# Swapping side chains on a minibinder for a HEPN domain protein

Our target is the pEK499-p136 HEPN domain-containing protein from Collinsella.

Target sequence: MRLFSELAERNLFSTYAAALDWILSDHKFSVNLWDNKNKVQAFTKAFHRMEGVSQGRVHYEPKRGTTFPRLGEYRQHNKLFTFYIARGNSEARDLIRHIRNGIAHGHIHVHELDGELIVELLDFGKESNQPDRQTAYMVFPLRFLNDIFELYHQKEQQWVRNVNRK

Starting minibinder: MEEMKRELEEVKRRASSKNAKNFSKEEKEELFDEFIEIVKKYFGKSKNLKKDLDSLRRLIKKFIKKFGSGLDILISLLNFFLQFI

Predicted complex (target, then binder):
Amino acid sequence: MRLFSELAERNLFSTYAAALDWILSDHKFSVNLWDNKNKVQAFTKAFHRMEGVSQGRVHYEPKRGTTFPRLGEYRQHNKLFTFYIARGNSEARDLIRHIRNGIAHGHIHVHELDGELIVELLDFGKESNQPDRQTAYMVFPLRFLNDIFELYHQKEQQWVRNVNRK
Amino acid sequence: MEEMKRELEEVKRRASSKNAKNFSKEEKEELFDEFIEIVKKYFGKSKNLKKDLDSLRRLIKKFIKKFGSGLDILISLLNFFLQFI
């Protein structure tokens, strides 16, 4: 049974590699680069202008009693850019945190839809022994992970260069 | 493909066992190496895919050394491949 082109298989492994590289370097981002409201706001503006996101649906933190979508419910949505997240500090930081955590904890599920790989990504709370306490549900094309990692990397390099020039 | 499926299922069984939580960092790295070698064995004629798998191997080893985890990522990759074989 032939399910993927070589290109689709390459995108899977290269995207996982990029995600791990990002996680390995991210400790400086969460401590040093996100400590400034202007940096957070600039990233958030750039994120909202990304192709797909500007046309997508973003849902922040369900109200009490509202449930996050469950694994497999992406079939009920015709748009791939769907983000339900528990918001803590800021929109961009919280989304990045949930993506990072979901990947690192193996809550990433890749599907094929119309010849394209899509990501269904979940996150859960750390303070509980109840694995059903979900904190995020996200659906997007696999290629979007590369786009967000590239945006993150560009902003990180920009902040490092500015610090070094001062 | 039946042979690849059997090999991947054996790696998944070992990675999902209760004893896997007690694996050393080196044992986790060995399981991931087995996964990578299986994928190379059956799909390794592509020069670009081989390069991507080598990059993934290096990064996952760094991840395991730094955080002491990584089996969940391996299981996610295994589940993905097994649904298509």

Every structure and binding effect here is computed rather than measured, and may be mistaken.

## Leucine 56 to methionine and serine 76 to aspartate

We begin by changing the binder's leucine 56 to methionine and serine 76 to aspartate, and predicted affinity falls. In the starting design, our reference, Leu56 in helix 4 rests against the target's Phe13, Tyr16 and Ala17. Ser76 in helix 5 hydrogen-bonds to the target's Tyr16 and the backbone of its Ile108. The mutant cannot be placed reliably on the target. Aspartate lacks serine's donor hydroxyl, and methionine is more flexible than leucine, so either swap could be responsible.

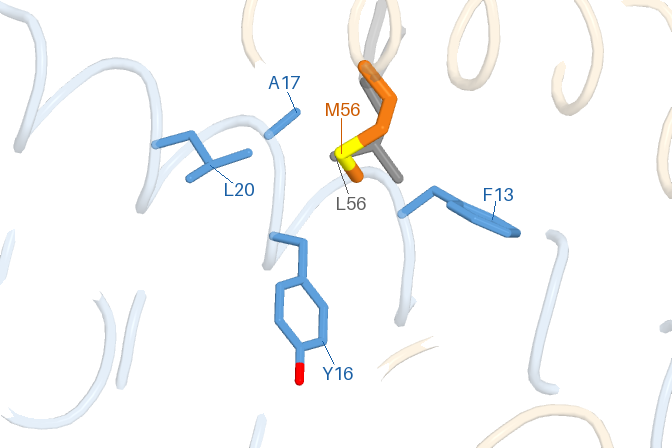
Leucine 56 to methionine, with the old side chain in gray, the new one in orange, and the target's Phe13, Tyr16, Ala17 and Leu20 in blue. The close-ups each come from a single predicted structure, whose polar contacts are dashed; some don't hold up in repeat predictions, and the text doesn't count them.

## Phenylalanine 35 to histidine

Swapping phenylalanine 35 to histidine gives a predicted loss. From binder helix 3, Phe35 lies against the target's Phe13; with histidine, no dependable complex emerges. A smaller, more polar ring is probably a poorer partner for that hydrophobic side chain.

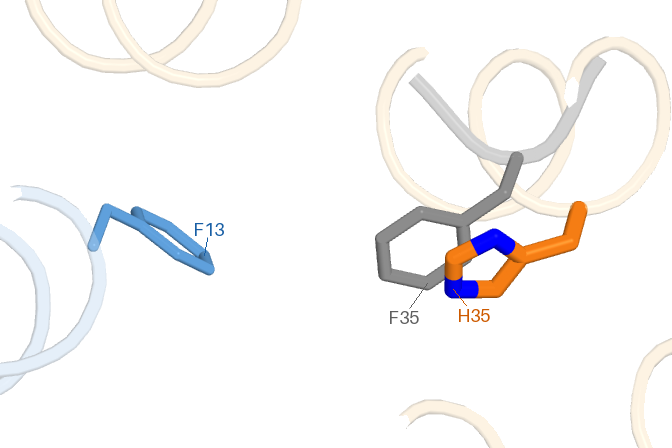
Phenylalanine 35 to histidine, beside the target's Phe13.

## Lysine 62 to phenylalanine

Take lysine 62 to phenylalanine, and predicted affinity drops. Lys62, in helix 4, only grazes the target's Leu24. You might expect a ring to suit a neighboring leucine, yet the mutant's placement becomes uncertain. So faint an original contact does not explain the loss.

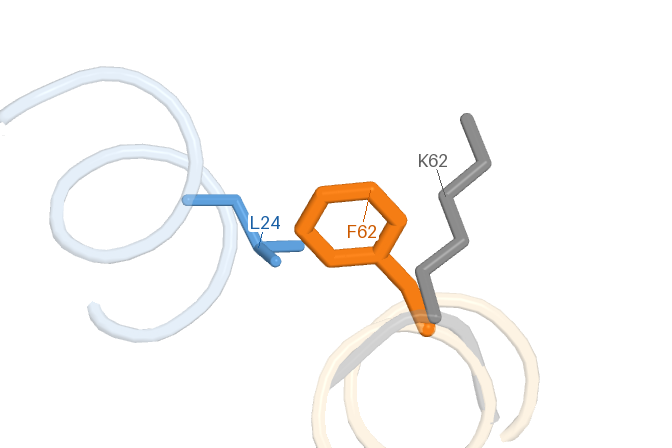
Lysine 62 to phenylalanine near the target's Leu24, with the mutant laid onto the earlier design's pose.

## Leucine 53 to tryptophan

With leucine 53 to tryptophan, we get a predicted loss. Leu53, also in helix 4, is another partner of the target's Phe13, and the mutant has no trustworthy binding position. Tryptophan is still hydrophobic, so its bulk may be the difficulty.

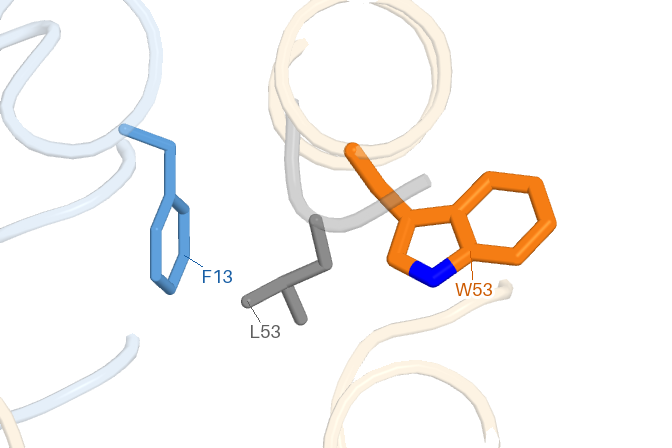
Leucine 53 to tryptophan, next to the target's Phe13.

## Isoleucine 73 to lysine

Changing isoleucine 73 to lysine lowers predicted affinity. Ile73, in helix 5, nestles against the target's Tyr16 and Ala104, whereas the mutant's position on the target is unresolved. Putting a charge into this largely nonpolar contact is plausibly costly, because lysine would have to give up surrounding water.

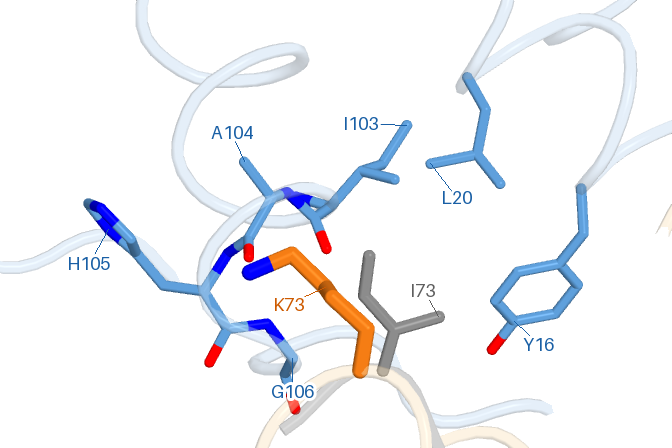
Isoleucine 73 to lysine, laid onto the earlier design's pose, with target residues including Tyr16, Leu20 and Ala104.

## Phenylalanine 63 to glycine

For phenylalanine 63 to glycine, the result is a predicted loss. The ring reaches from helix 4 to the target's Leu20, Ile23 and Ala104. Without it, we have no convincing model of the complex. Glycine likely leaves this hydrophobic patch uncovered, and it may also loosen the helix.

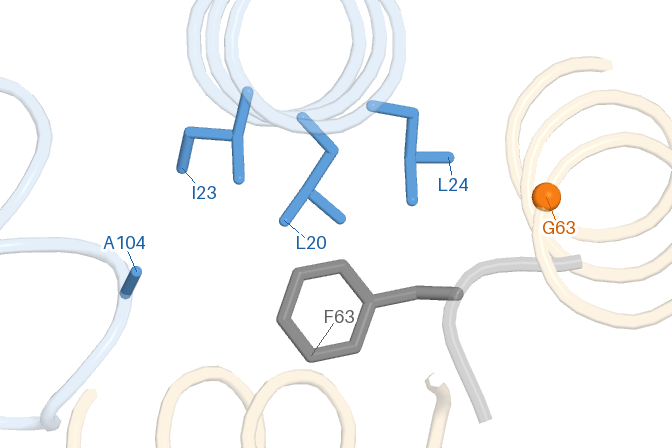
Phenylalanine 63 to glycine, facing the target's Leu20, Ile23, Leu24 and Ala104.

## Leucine 53 to lysine

Leucine 53 to lysine brings predicted affinity down. Where leucine meets the target's Phe13, lysine gives no reliable bound arrangement. Put this beside the tryptophan mutant, and the position seems to need a side chain that is both nonpolar and moderate in size. The starting design remains our reference.

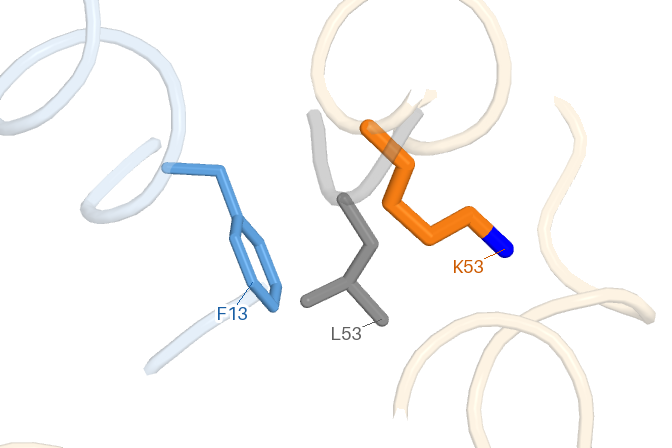
Leucine 53 to lysine, alongside the target's Phe13.

## Isoleucine 85 to leucine

Swapping isoleucine 85 to leucine gives a predicted gain. We are now in the loop at the binder's C-terminus, where Ile85 just brushes the target's Leu3. Leucine instead settles against the target's Phe4. The two side chains are isomers, so the benefit probably comes from shape: branching farther from the backbone may help leucine meet the ring. This mutant becomes the reference.

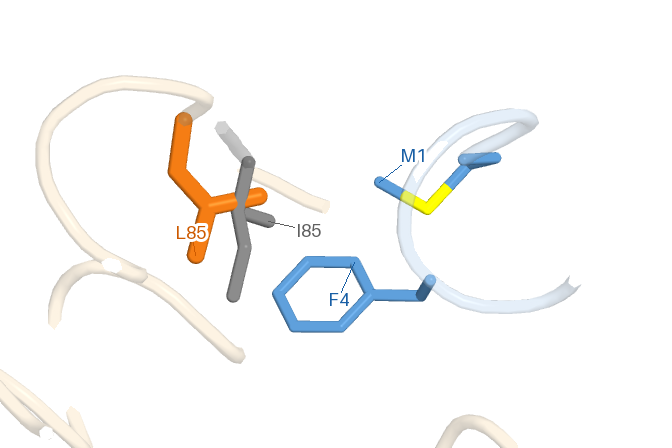
Isoleucine 85 to leucine, with the target's Met1 and Phe4.

## Asparagine 48 to lysine and serine 55 to alanine

Combine asparagine 48 to lysine with serine 55 to alanine, both in helix 4, and predicted affinity rises. Asn48 has no lasting contact with the target. Lys48 leans on the target's Ala8 and hydrogen-bonds to both that residue's backbone and the target's Asn11. Position 55 skims the target's Ala17 before and after.

Lysine's reach and donor group offer a reasonable explanation, but alanine could also help by stabilizing the helix. We cannot divide the credit, and both swaps enter the reference.

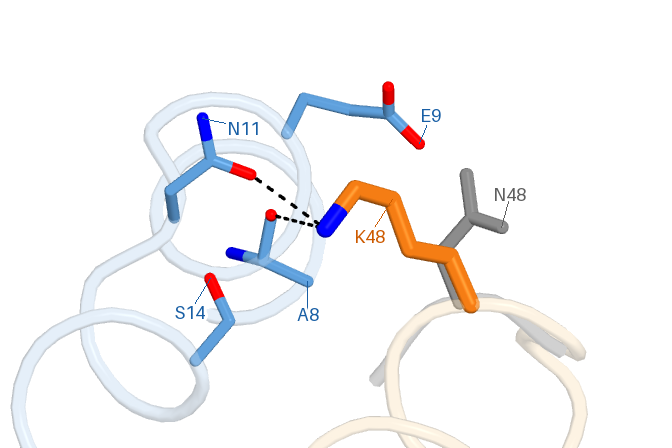
Asparagine 48 to lysine, with the target's Ala8, Glu9, Asn11 and Ser14.

## Methionine 1 to tryptophan

Changing the binder's methionine 1 to tryptophan leaves predicted affinity about level. Either side chain, sitting in the N-terminal loop, contacts the target's own Met1. The larger ring finds no additional partner, which may be why it adds little. We keep methionine.

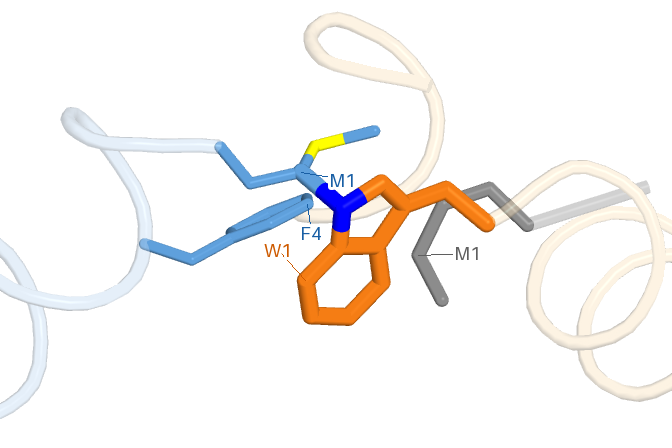
The binder's methionine 1 to tryptophan, near the target's Met1 and Phe4.

## Alanine 55 to glutamate

Alanine 55 to glutamate makes no clear difference to predicted affinity. Like serine and alanine before it, glutamate has only a glancing contact with the target's Ala17. This looks like an edge position with room for a charge. Alanine stays in the reference.

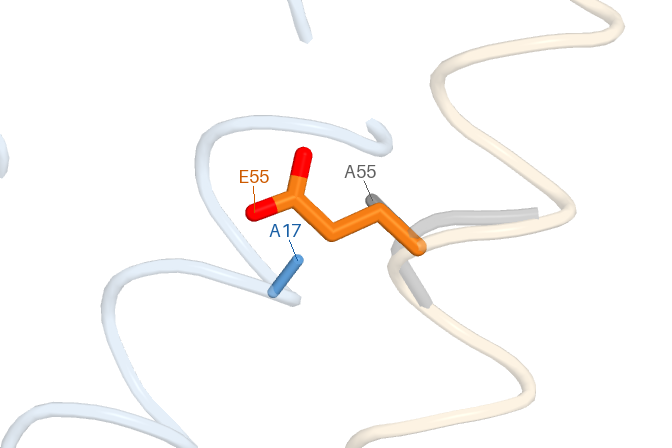
Alanine 55 to glutamate, beside the target's Ala17.

## Tyrosine 42 to phenylalanine

With tyrosine 42 to phenylalanine, predicted affinity is essentially unchanged. Neither ring, on helix 3, keeps in contact with the target, so the missing hydroxyl apparently matters little to the interface. We retain tyrosine.

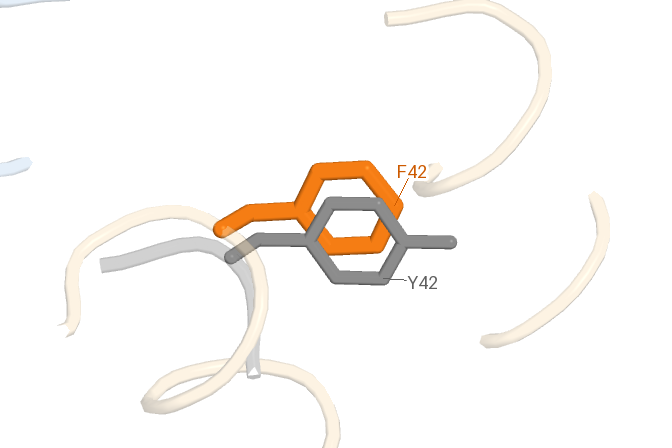
Tyrosine 42 to phenylalanine, with no target residue close enough to be drawn.

## Aspartate 52 to tyrosine

Swap aspartate 52 to tyrosine, and we see a large predicted loss. Asp52, in helix 4, sits against the target's Phe13 and Ser14; tyrosine keeps only Ser14. Notice that the effect spreads. The binder's Lys48 loses its hydrogen bond to the target's Asn11, and its Leu56 loses contact with the target's Ala17. The bulky ring may be nudging this stretch of helix out of place. We stay with aspartate.

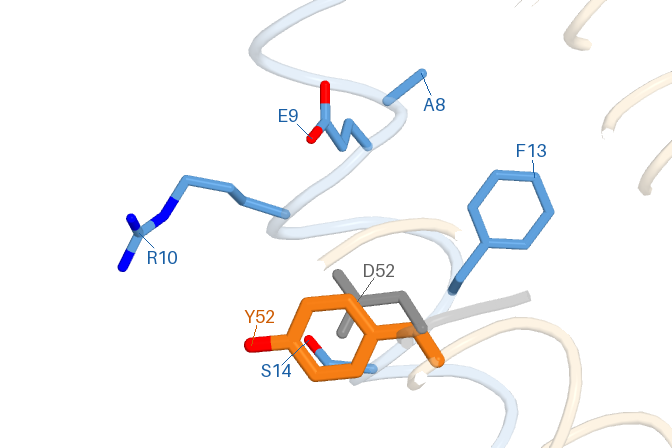
Aspartate 52 to tyrosine, with target residues including Ala8, Phe13 and Ser14.

## Leucine 53 to tryptophan

We return to leucine 53 to tryptophan, now on a reference carrying Lys48, Ala55 and Leu85, and predicted affinity falls sharply. Leucine still contacts the target's Phe13, and tryptophan again leaves the binder's placement in doubt. The intervening swaps do not seem to make room for the ring, so leucine remains.

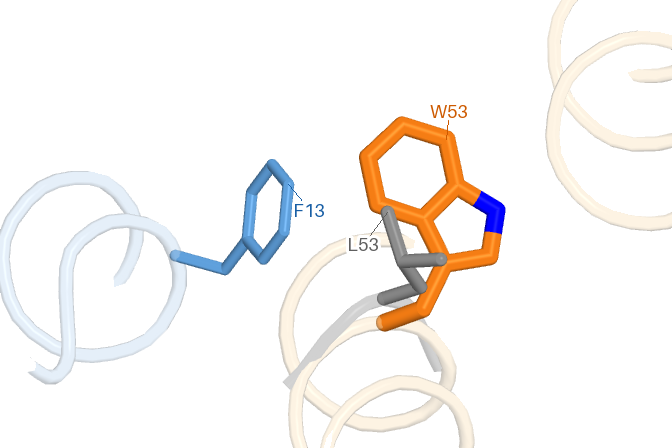
Leucine 53 to tryptophan, shown with the target's Phe13.

## Phenylalanine 84 to methionine

Phenylalanine 84 to methionine produces a predicted gain. Both side chains reach from helix 5 to the target's Leu3 and Glu112. Meanwhile, the binder's Lys62 loses contact with the target's Leu24, and its Gln83 loses a hydrogen bond to the backbone of the target's Val110. Flexible methionine may fit more comfortably, but the contacts do not account for the gain. This mutant becomes the reference.

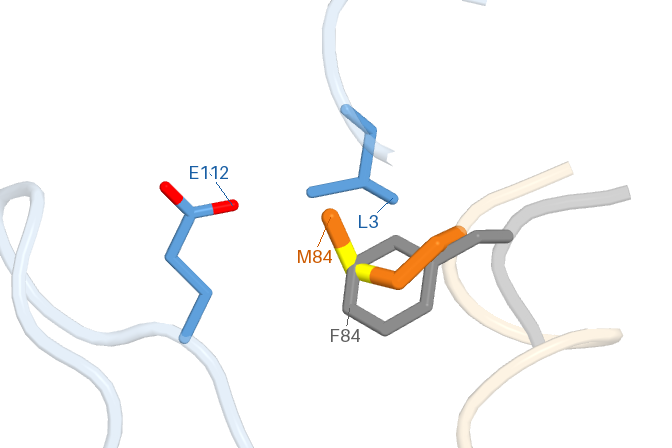
Phenylalanine 84 to methionine, with the target's Leu3 and Glu112.

## The resulting design

Our best design carries asparagine 48 to lysine, serine 55 to alanine, phenylalanine 84 to methionine and isoleucine 85 to leucine. Together they give a large predicted gain over the start, with a confidently modelled interface.

Its sequence: MEEMKRELEEVKRRASSKNAKNFSKEEKEELFDEFIEIVKKYFGKSKKLKKDLDALRRLIKKFIKKFGSGLDILISLLNFFLQML

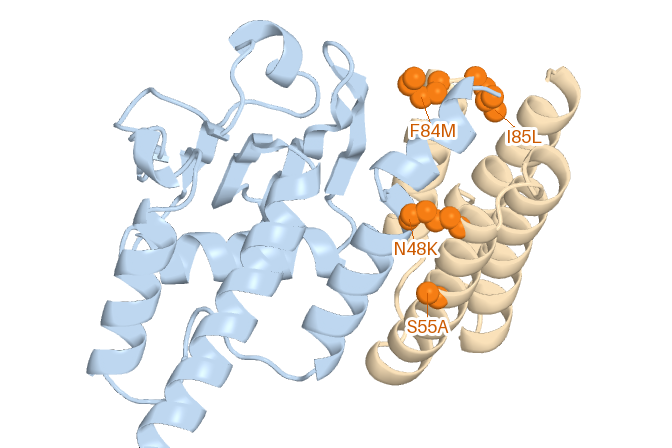
The whole final complex, with the target in pale blue, the binder in pale orange, and side chains that differ from the start as orange spheres.

## What this target wants from a binder

The predictions favor a closely fitted hydrophobic surface around the target's Phe13, supplied by the binder's Phe35, Leu49, Leu53, Leu56 and Phe81. That surface continues with binder Ile73 and Leu77 on the target's Tyr16, and binder Leu59, Ile60 and Phe63 on its Leu20. The binder's Phe80 spans the target's Leu7, Leu12 and Val110. Several of these roles rest on modelled contacts alone, since we never vary those positions.

Around this core, the predictions favor a compact aspartate at binder position 52, flexible methionine at 84 and leucine at 85, although Leu85 is not among the finished design's steady contacts. Hydrogen-bond donors appear useful at binder positions 48 and 76, with lysine reaching the target's Ala8 and Asn11 and serine reaching its Ile108 backbone, though neither is tested alone. Binder positions 1, 42 and 55 tolerate the alternatives we try.

Finally, the predictions argue against bulky rings at binder positions 52, 53 and 62, lysine at 53 or 73, a polar ring at 35, and removing the side chain at 63.